The surface covered by this nanobody is largely helical, a patch of aliphatic side chains and a tryptophan mixed with polar groups and bordered by loops. It belongs to a LytR/AlgR family response regulator transcription factor from Lysinibacillus, and the sequence may represent a single domain.

Target: MFFILIRTILLDDEPLALISMEKHLQKFDRFEVIKTFTSVKDLLKEGPSLDFQVAFLDIEMKSMNGLDIAVLLKSWNESIYIVLLQPTETVLFKPLNYIQ

Starting nanobody: EVQLVESGGGVVQPGGSLRLSCAASGFISSIGAMYWYRQAAGIERELIAAIYLNGRTNYVDSVKGRFTISRDNSENTMYLQMNSLRAEDTGLYYCARVDFRIDDSTDRLSHYLSWGQGTLVTVSS

Predicted starting complex, target first:
């Protein structure tokens, strides 16, 4: 039986950080990045209709408070898994094969 | 800024039914999840039901199949239909909700958690 891909969104107000995060996640075969967001307005408009299981958030976003975004996502679906990232938390990109 | 008012509590016999309402007023920007909590005497307040923006609901095991959370189309009023009530359901029932606001000048999101004052449900013969 083949793997089910983990449908993933990325949020960061810096577009270059999103590109870097997506490239980093492409090294793992379990994640499918279905959407990226640089603004909370776009997230509120498009996000509720998206079917995803994981969100990667930069905790220290300048224009987006990562903790408030986490509360927002959980208010949409309690089951969403949220990964809060900091610049020095590259160890969070080294999870082993414990998906699902 | 958001005010919540519960109603519909009262005294009911075991096996009976009640319907609680939670009406919201004041400034409402973007609606998140809505919740029912209950608190029995001497016990910590517990979450018993939630309704999320995507329409999913969740219940603690002790109320599954007996209680139903719902909301109206405007999302200004939330309900808890309570059936097959038991003595252990006695307590003060609170509604809660999370709301969101975006500051247009900064695009910054804030969340606000609001609580009602509670409505008393007594299940006794």
């Amino acid at each position: 039986m083949f793997f089910i891909l983990i449908r993933t969104i990325l949020l960061d107000d810096e577009p270059l950080a999103l590109i870097s995060m997506e490239k980093h996640l492409q090294k793992f075969d379990r994640f499918e990045v279905i959407k990226t967001f640089t603004s909370v307005k776009d997230l509120l408009k498009e996000g509720p209709s998206l079917d995803f299981q994981v969100a990667f958030l930069d905790i220290e976003m300048k224009s987006m408070n990562g903790l408030d975004i986490a509360v927002l996502l959980k208010s949409w679906n309690e089951s969403i898994y949220i990964v809060l990232l900091q610049p020095t938390e590259t160890v969070l990109f080294k999870p082993l094969n414990y998906i699902q | 800024e958001v005010q919540l008012v519960e109603s519909g509590g009262g005294v009911v016999q075991p096996g009976g039914s009640l319907r609680l309402s939670c009406a919201a007023s004041g400034f409402i920007s973007s609606i998140g999840a809505m919740y029912w909590y209950r608190q029995a005497a001497g016990i910590e307040r517990e979450l018993i039901a939630a309704i999320y923006l995507n329409g999913r609901t969740n219940y603690v095991d002790s109320v599954k199949g007996r209680f139903t959370i719902s909301r109206d189309n405007s999302e200004n009023t939330m309900y808890l239909q309570m059936n097959s009530l038991r003595a252990e359901d006695t307590g003060l029932y609170y509604c809660a909700r999370v709301d969101f606001r975006i500051d247009d000048s900064t695009d910054r999101l804030s969340h606000y958690l609001s609580w009602g004052q509670g409505t008393l449900v007594t299940v006794s013969s």

All structures and outcomes here are computed, and none has been checked by experiment.

At the start, the binder's CDR3 lays Phe100, Ile102 and Leu109 across target Val40, Leu44, Ile69, Val71 and Leu72, while its His111 hydrogen-bonds to target Asp68. Ala33 of CDR1, with Tyr52 and Leu53 of CDR2, gathers around target Ser75. Each mutant of the binder is built from the reference, the best design so far, and compared with it.

Asp104Glu is predicted to be harmless but brings no gain. Either acid only grazes target Lys41, so the extra methylene buys no salt bridge. Binder Asn58 loses its hydrogen bond to target Glu78 at no evident cost, and the starting design remains the reference.

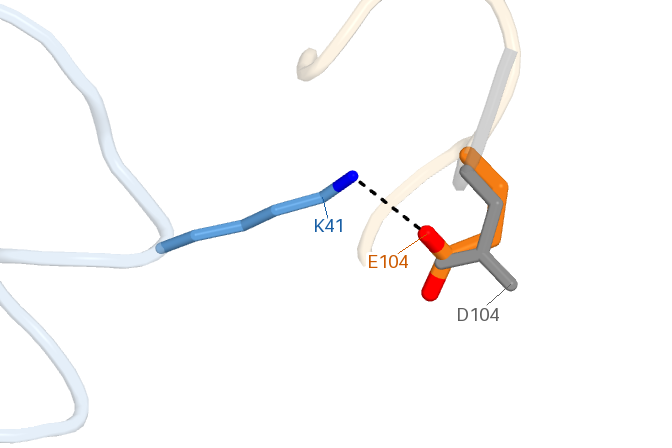
Asp104Glu beside target Lys41, with the old side chain gray, the new one orange and the target blue. Throughout, dashed lines are the polar contacts of just the one model drawn; the text goes by what most predictions agree on, which may be fewer bonds.

Ser30Met/Tyr52Asn ranks far worse, and the binder cannot be placed reliably. Ser30 only brushes target Leu44 in the reference, whereas Tyr52 rests on target Ser75 and Glu78 and hydrogen-bonds to the latter. Losing the ring is the likelier cause, although the two mutations are not separated.

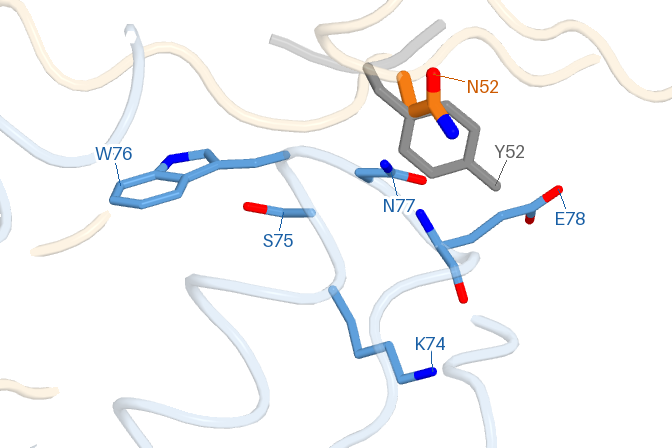
Tyr52Asn with target residues Lys74 to Glu78.

With Asn54Gln, predicted affinity is higher. The asparagine skims target Trp76 and Asn77, but glutamine hydrogen-bonds to the backbone of target Pro48, probably because its amide reaches one carbon farther. Binder Tyr35 also gains contact with target Ile99. This mutant becomes the reference.

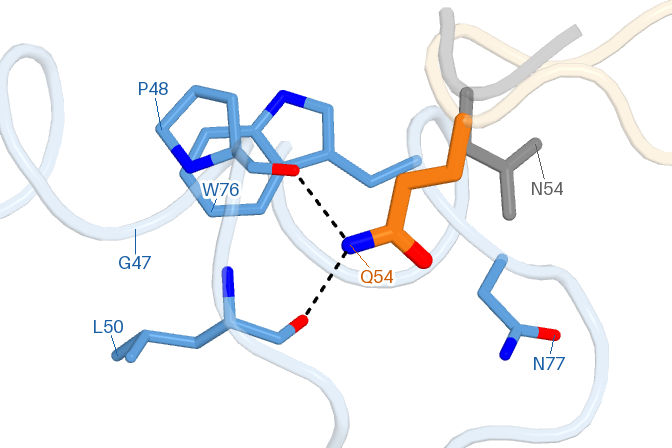
Asn54Gln among target Pro48, Leu50, Trp76 and Asn77.

Leu53Trp/Phe100Ile is a large predicted loss and yields no dependable complex. In the reference, Leu53 sits against target Pro48 and Trp76, and Phe100 covers target Val71, Leu72 and Ser75. An indole may crowd the first site, or isoleucine may underfill the second.

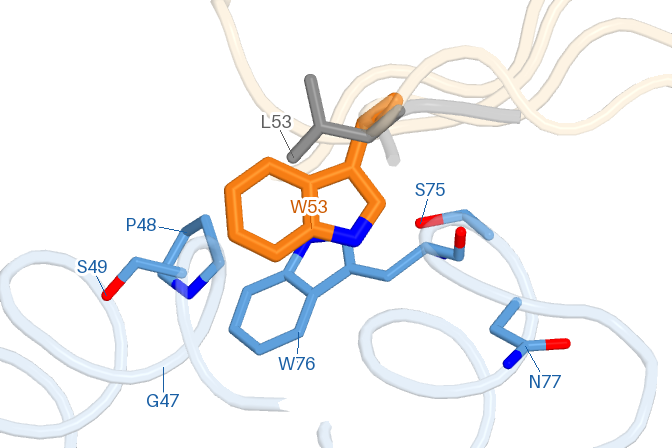
Leu53Trp, overlaid on the reference pose, near target Pro48, Ser75 and Trp76.

Ala33Gly/His111Arg is expected to be a weaker binder. Without its methyl group, residue 33 hardly reaches target Ser75. Arginine keeps the histidine's contact with target Val71 but drops the hydrogen bonds to target Asp68. Binder Phe100 also leaves target Ser75, and binder Asp107 loses a salt bridge to target Lys41. Either mutation could be responsible.

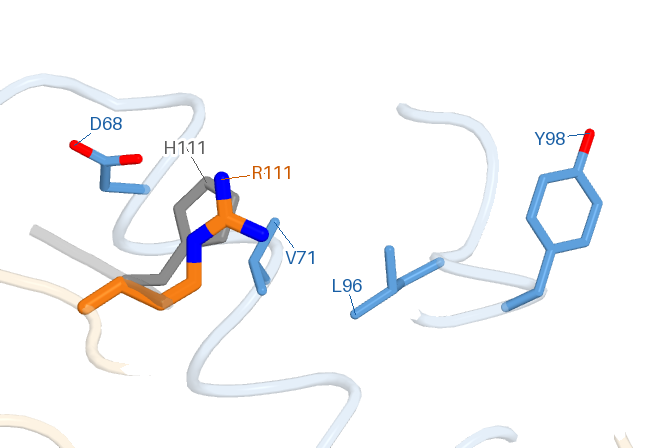
His111Arg with target Asp68, Val71, Leu96 and Tyr98.

Ala33Met/Leu53Arg ranks far below the reference, with no trustworthy binding geometry. Methionine needs more room than the alanine lying against target Ser75, and arginine brings charge to leucine's nonpolar seat on target Pro48 and Trp76. Both are plausible sources of the loss.

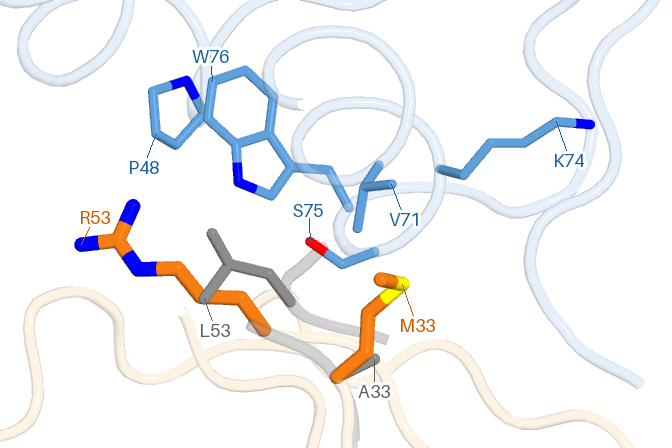
Ala33Met and Leu53Arg, overlaid on the reference pose, near target Pro48, Ser75 and Trp76.

Gln54Asn/Ile102Val leaves predicted affinity about the same. Asparagine trades the bond to target Pro48 for packing and hydrogen bonds at target Trp76 and Asn77. Valine, like isoleucine, meets target Val40, Lys41 and Leu44. Nearby, binder Asp107 exchanges its salt bridge for contacts with target Ser39 and Val40. These shifts may offset one another, and the reference keeps Gln54 and Ile102.

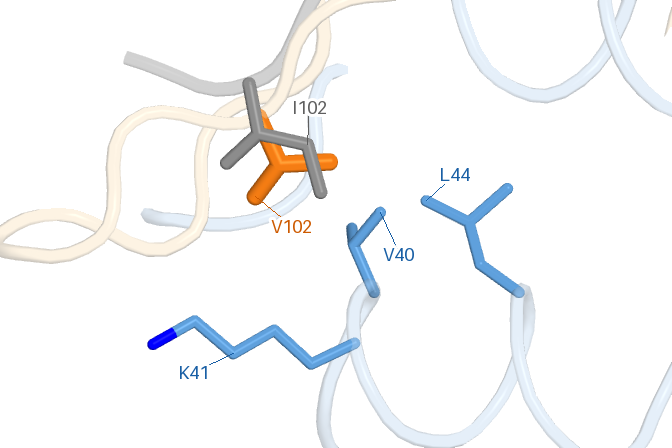
Ile102Val with target Val40, Lys41 and Leu44.

Ile31Leu/Ile102Asn is predicted to be very harmful, leaving the binder's position uncertain. Ile31 has no consistent contact with the target, so suspicion falls on residue 102, where a polar amide would face the nonpolar surface of target Val40 and Leu44. An effect of Leu31 on the shape of CDR1 cannot be excluded.

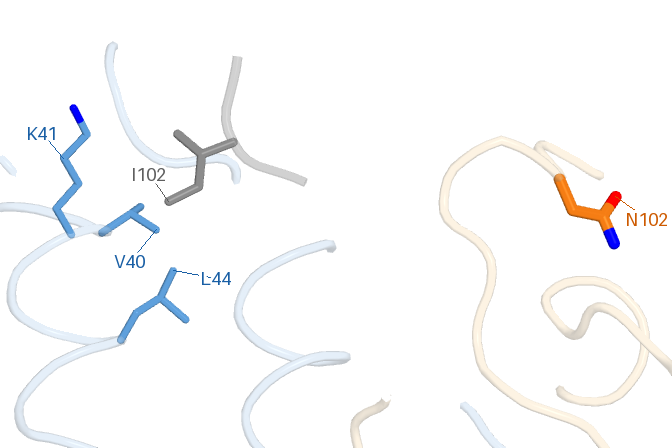
Ile102Asn, overlaid on the reference pose, with target Val40, Lys41 and Leu44.

For Ala33Gly/His111Phe, the ranking is far worse and no convincing complex emerges. Glycine removes the methyl that touches target Ser75. Phenylalanine retains a ring that could lie on target Val71, but it lacks the nitrogens with which histidine can bond to target Asp68. The share of each mutation is unknown.

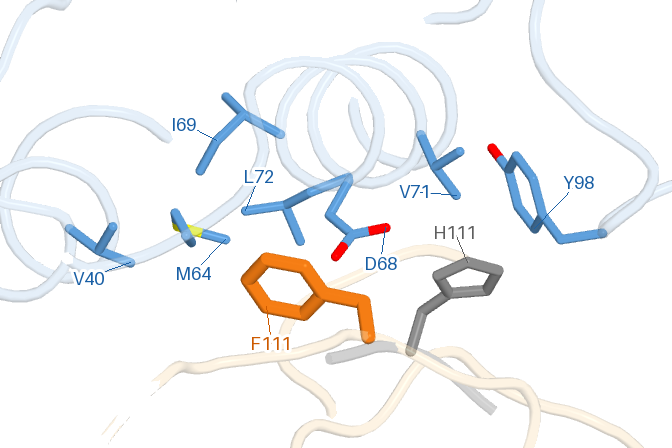
His111Phe among target Asp68, Ile69, Val71 and Leu72.

Gln54Tyr lowers predicted affinity. Tyrosine preserves a hydrogen bond to the backbone of target Pro48, adds one to that of target Ser49, and leans on the proline. These contacts look favorable and do not explain the loss.

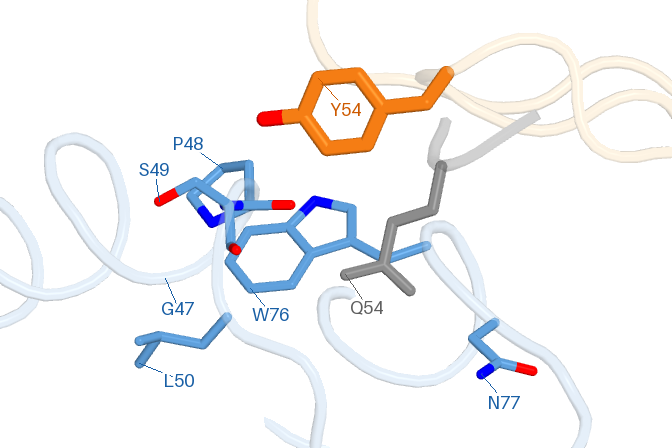
Gln54Tyr near target Pro48, Ser49 and Trp76.

Ser30Phe/Leu109Phe is expected to be a stronger binder. Phe30 reaches target Leu44, where serine makes no lasting contact. Phe109 keeps leucine's target partners, Val40, Asp68, Ile69 and Leu72, and also extends to Leu44. Burying that leucine more fully may outweigh the hydrogen bonds lost from binder Tyr52 to target Glu78 and from binder Arg108 to the backbone of target Lys62. Both mutations pass into the reference.

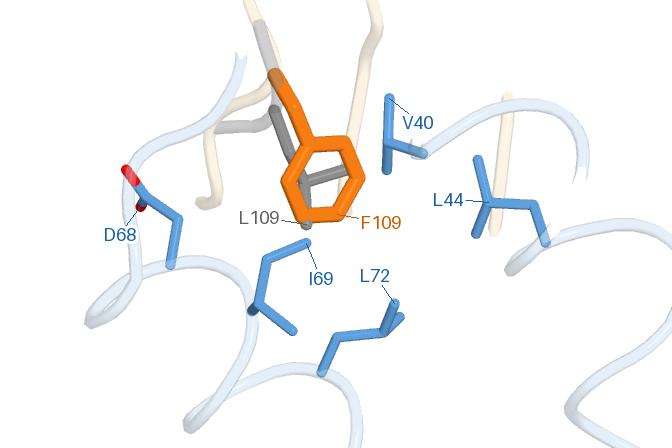
Leu109Phe with target Val40, Leu44, Asp68, Ile69 and Leu72.

Ala33Lys produces a large predicted loss. Lysine still touches target Ser75, but binder Phe100 loses that serine and binder Ile102 loses target Leu44. Target Glu78 switches its hydrogen bond from binder Asn58 to Tyr52. A long, charged side chain here seems to disturb packing well beyond its own position.

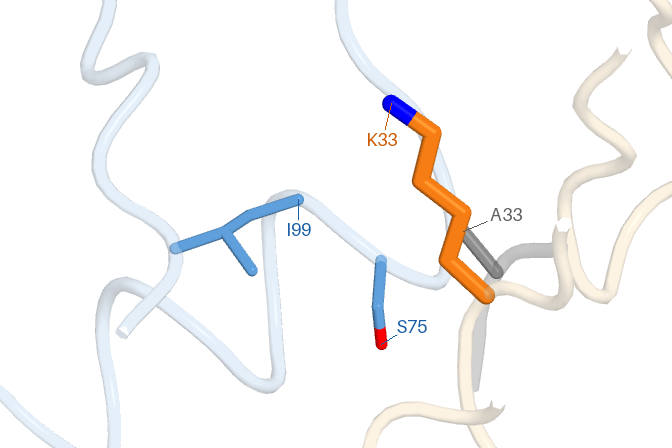
Ala33Lys with target Ser75 and Ile99.

Ala33Val/Arg108Ala ranks worse. Valine maintains contact with target Ser75, and residue 108 lies at the fringe, near target Ser63, both before and after. Binder Tyr52 and Arg56 gain hydrogen bonds, but binder His111 loses its backbone bond to target Asp68. The branched valine may be too bulky, though removal of the arginine could also contribute.

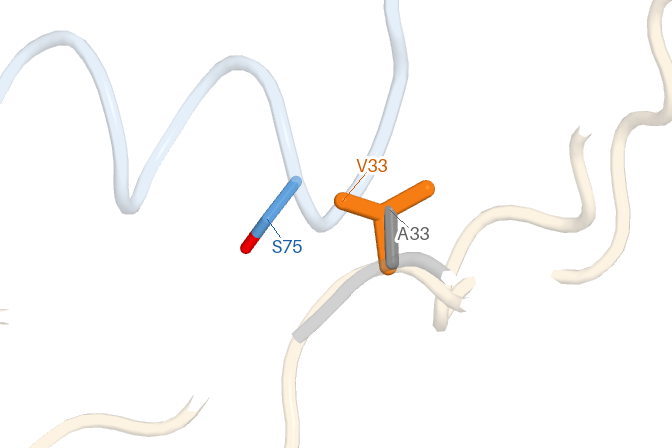
Ala33Val beside target Ser75.

His111Arg, now on its own, gives much lower predicted affinity. Arginine lies against target Asp68 and Val71 and forms a salt bridge with the aspartate, replacing histidine's side-chain and backbone hydrogen bonds to it. The site appears to value compact hydrogen-bond geometry above an opposing charge.

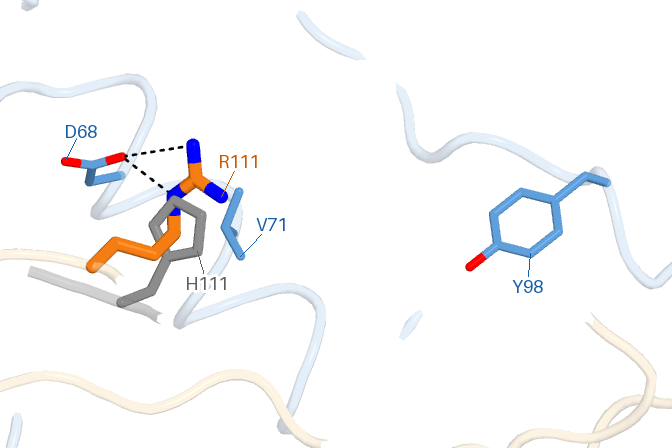
His111Arg with target Asp68, Val71 and Tyr98.

Gln54Asn/His111Phe is expected to bind far more weakly, and its placement is unresolved. It removes both the glutamine that bonds to target Pro48 and the imidazole that bonds to target Asp68. Since Asn54 is compatible with a defined complex in earlier designs, Phe111 is the more probable cause.

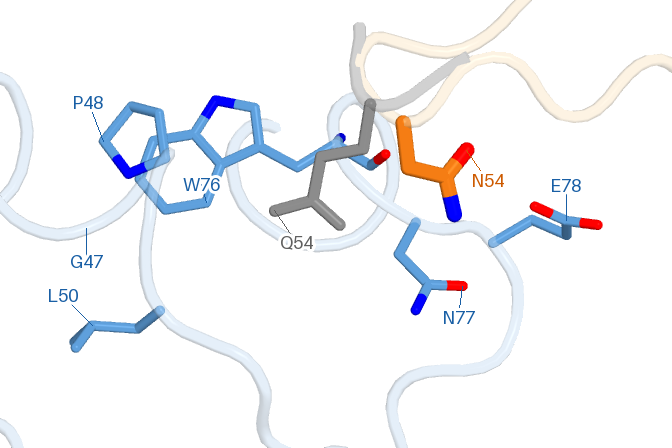
Gln54Asn among target Pro48, Leu50, Trp76 and Asn77.

Ile102Leu/Phe109Leu is a predicted gain. Leu102 keeps isoleucine's contacts with target Val40, Lys41 and Leu44, while Leu109 gives up only Leu44 among the phenylalanine's partners. Binder Asp107 loses its salt bridge to target Lys41 but settles against target Ser39 and Val40, bonding to the valine's backbone. The pair may let CDR3 seat more closely, and both mutations are carried forward.

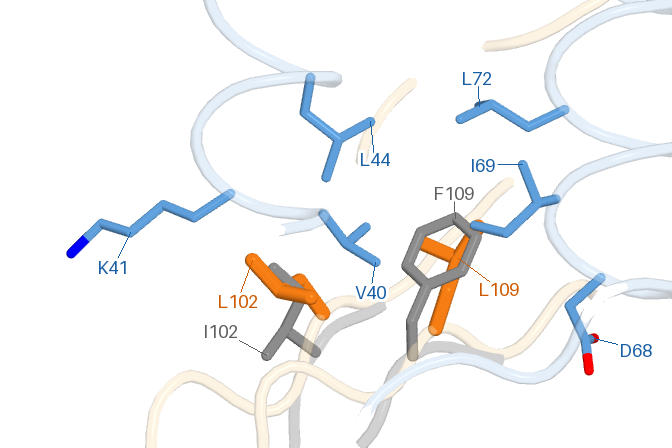
Ile102Leu and Phe109Leu with target Val40, Lys41, Leu44, Asp68, Ile69 and Leu72.

Phe100Tyr/Asp107Tyr ranks far worse, with no credible docking arrangement. Residue 100 brings a hydroxyl to the nonpolar contact with target Val71 and Leu72. At 107, a large ring replaces the small acid that bonds to the backbone of target Val40 and Lys41. Either change could unseat CDR3.

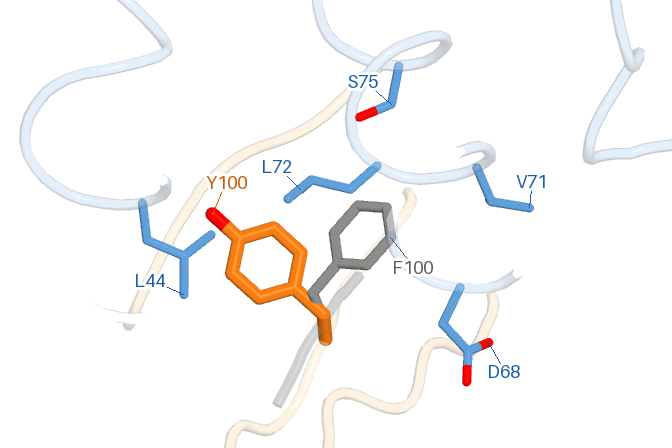
Phe100Tyr with target Leu44, Asp68, Val71, Leu72 and Ser75.

The best design overall carries Ser30Phe/Asn54Gln/Ile102Leu. It ranks far better than the start, although its predicted interface is only moderately confident.

Final nanobody: EVQLVESGGGVVQPGGSLRLSCAASGFISFIGAMYWYRQAAGIERELIAAIYLQGRTNYVDSVKGRFTISRDNSENTMYLQMNSLRAEDTGLYYCARVDFRLDDSTDRLSHYLSWGQGTLVTVSS

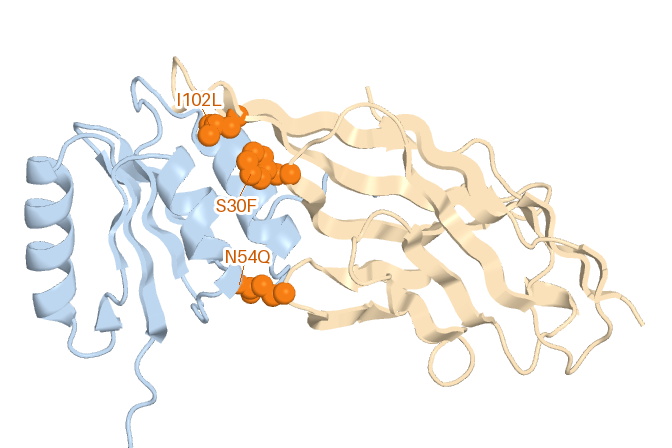
The whole final complex, with the target pale blue, the binder pale orange and the side chains that differ from the start as orange spheres.

The predictions favor a binder that covers the target's helices with nonpolar side chains: Phe100 over target Val71 and Leu72, leucines at 102 and 109 around target Val40, and Phe30 on target Leu44. Binder Leu53 and Tyr52 extend the cover to target Pro48, Trp76 and Glu78. The evidence at these positions comes from paired mutations, so their individual contributions remain uncertain.

The favored polar contacts depend on reach and shape. Binder position 111 prefers histidine against target Asp68, position 54 does well with glutamine against the backbone of target Pro48, and Asp107 fits the backbone of target Val40 and Lys41. Position 33 does best as alanine against target Ser75. The predictions argue most directly against lysine at 33, arginine at 111 and tyrosine at 54. More tentatively, they disfavor other sizes at 33, phenylalanine at 111, and polar groups at 53, 100 or 102.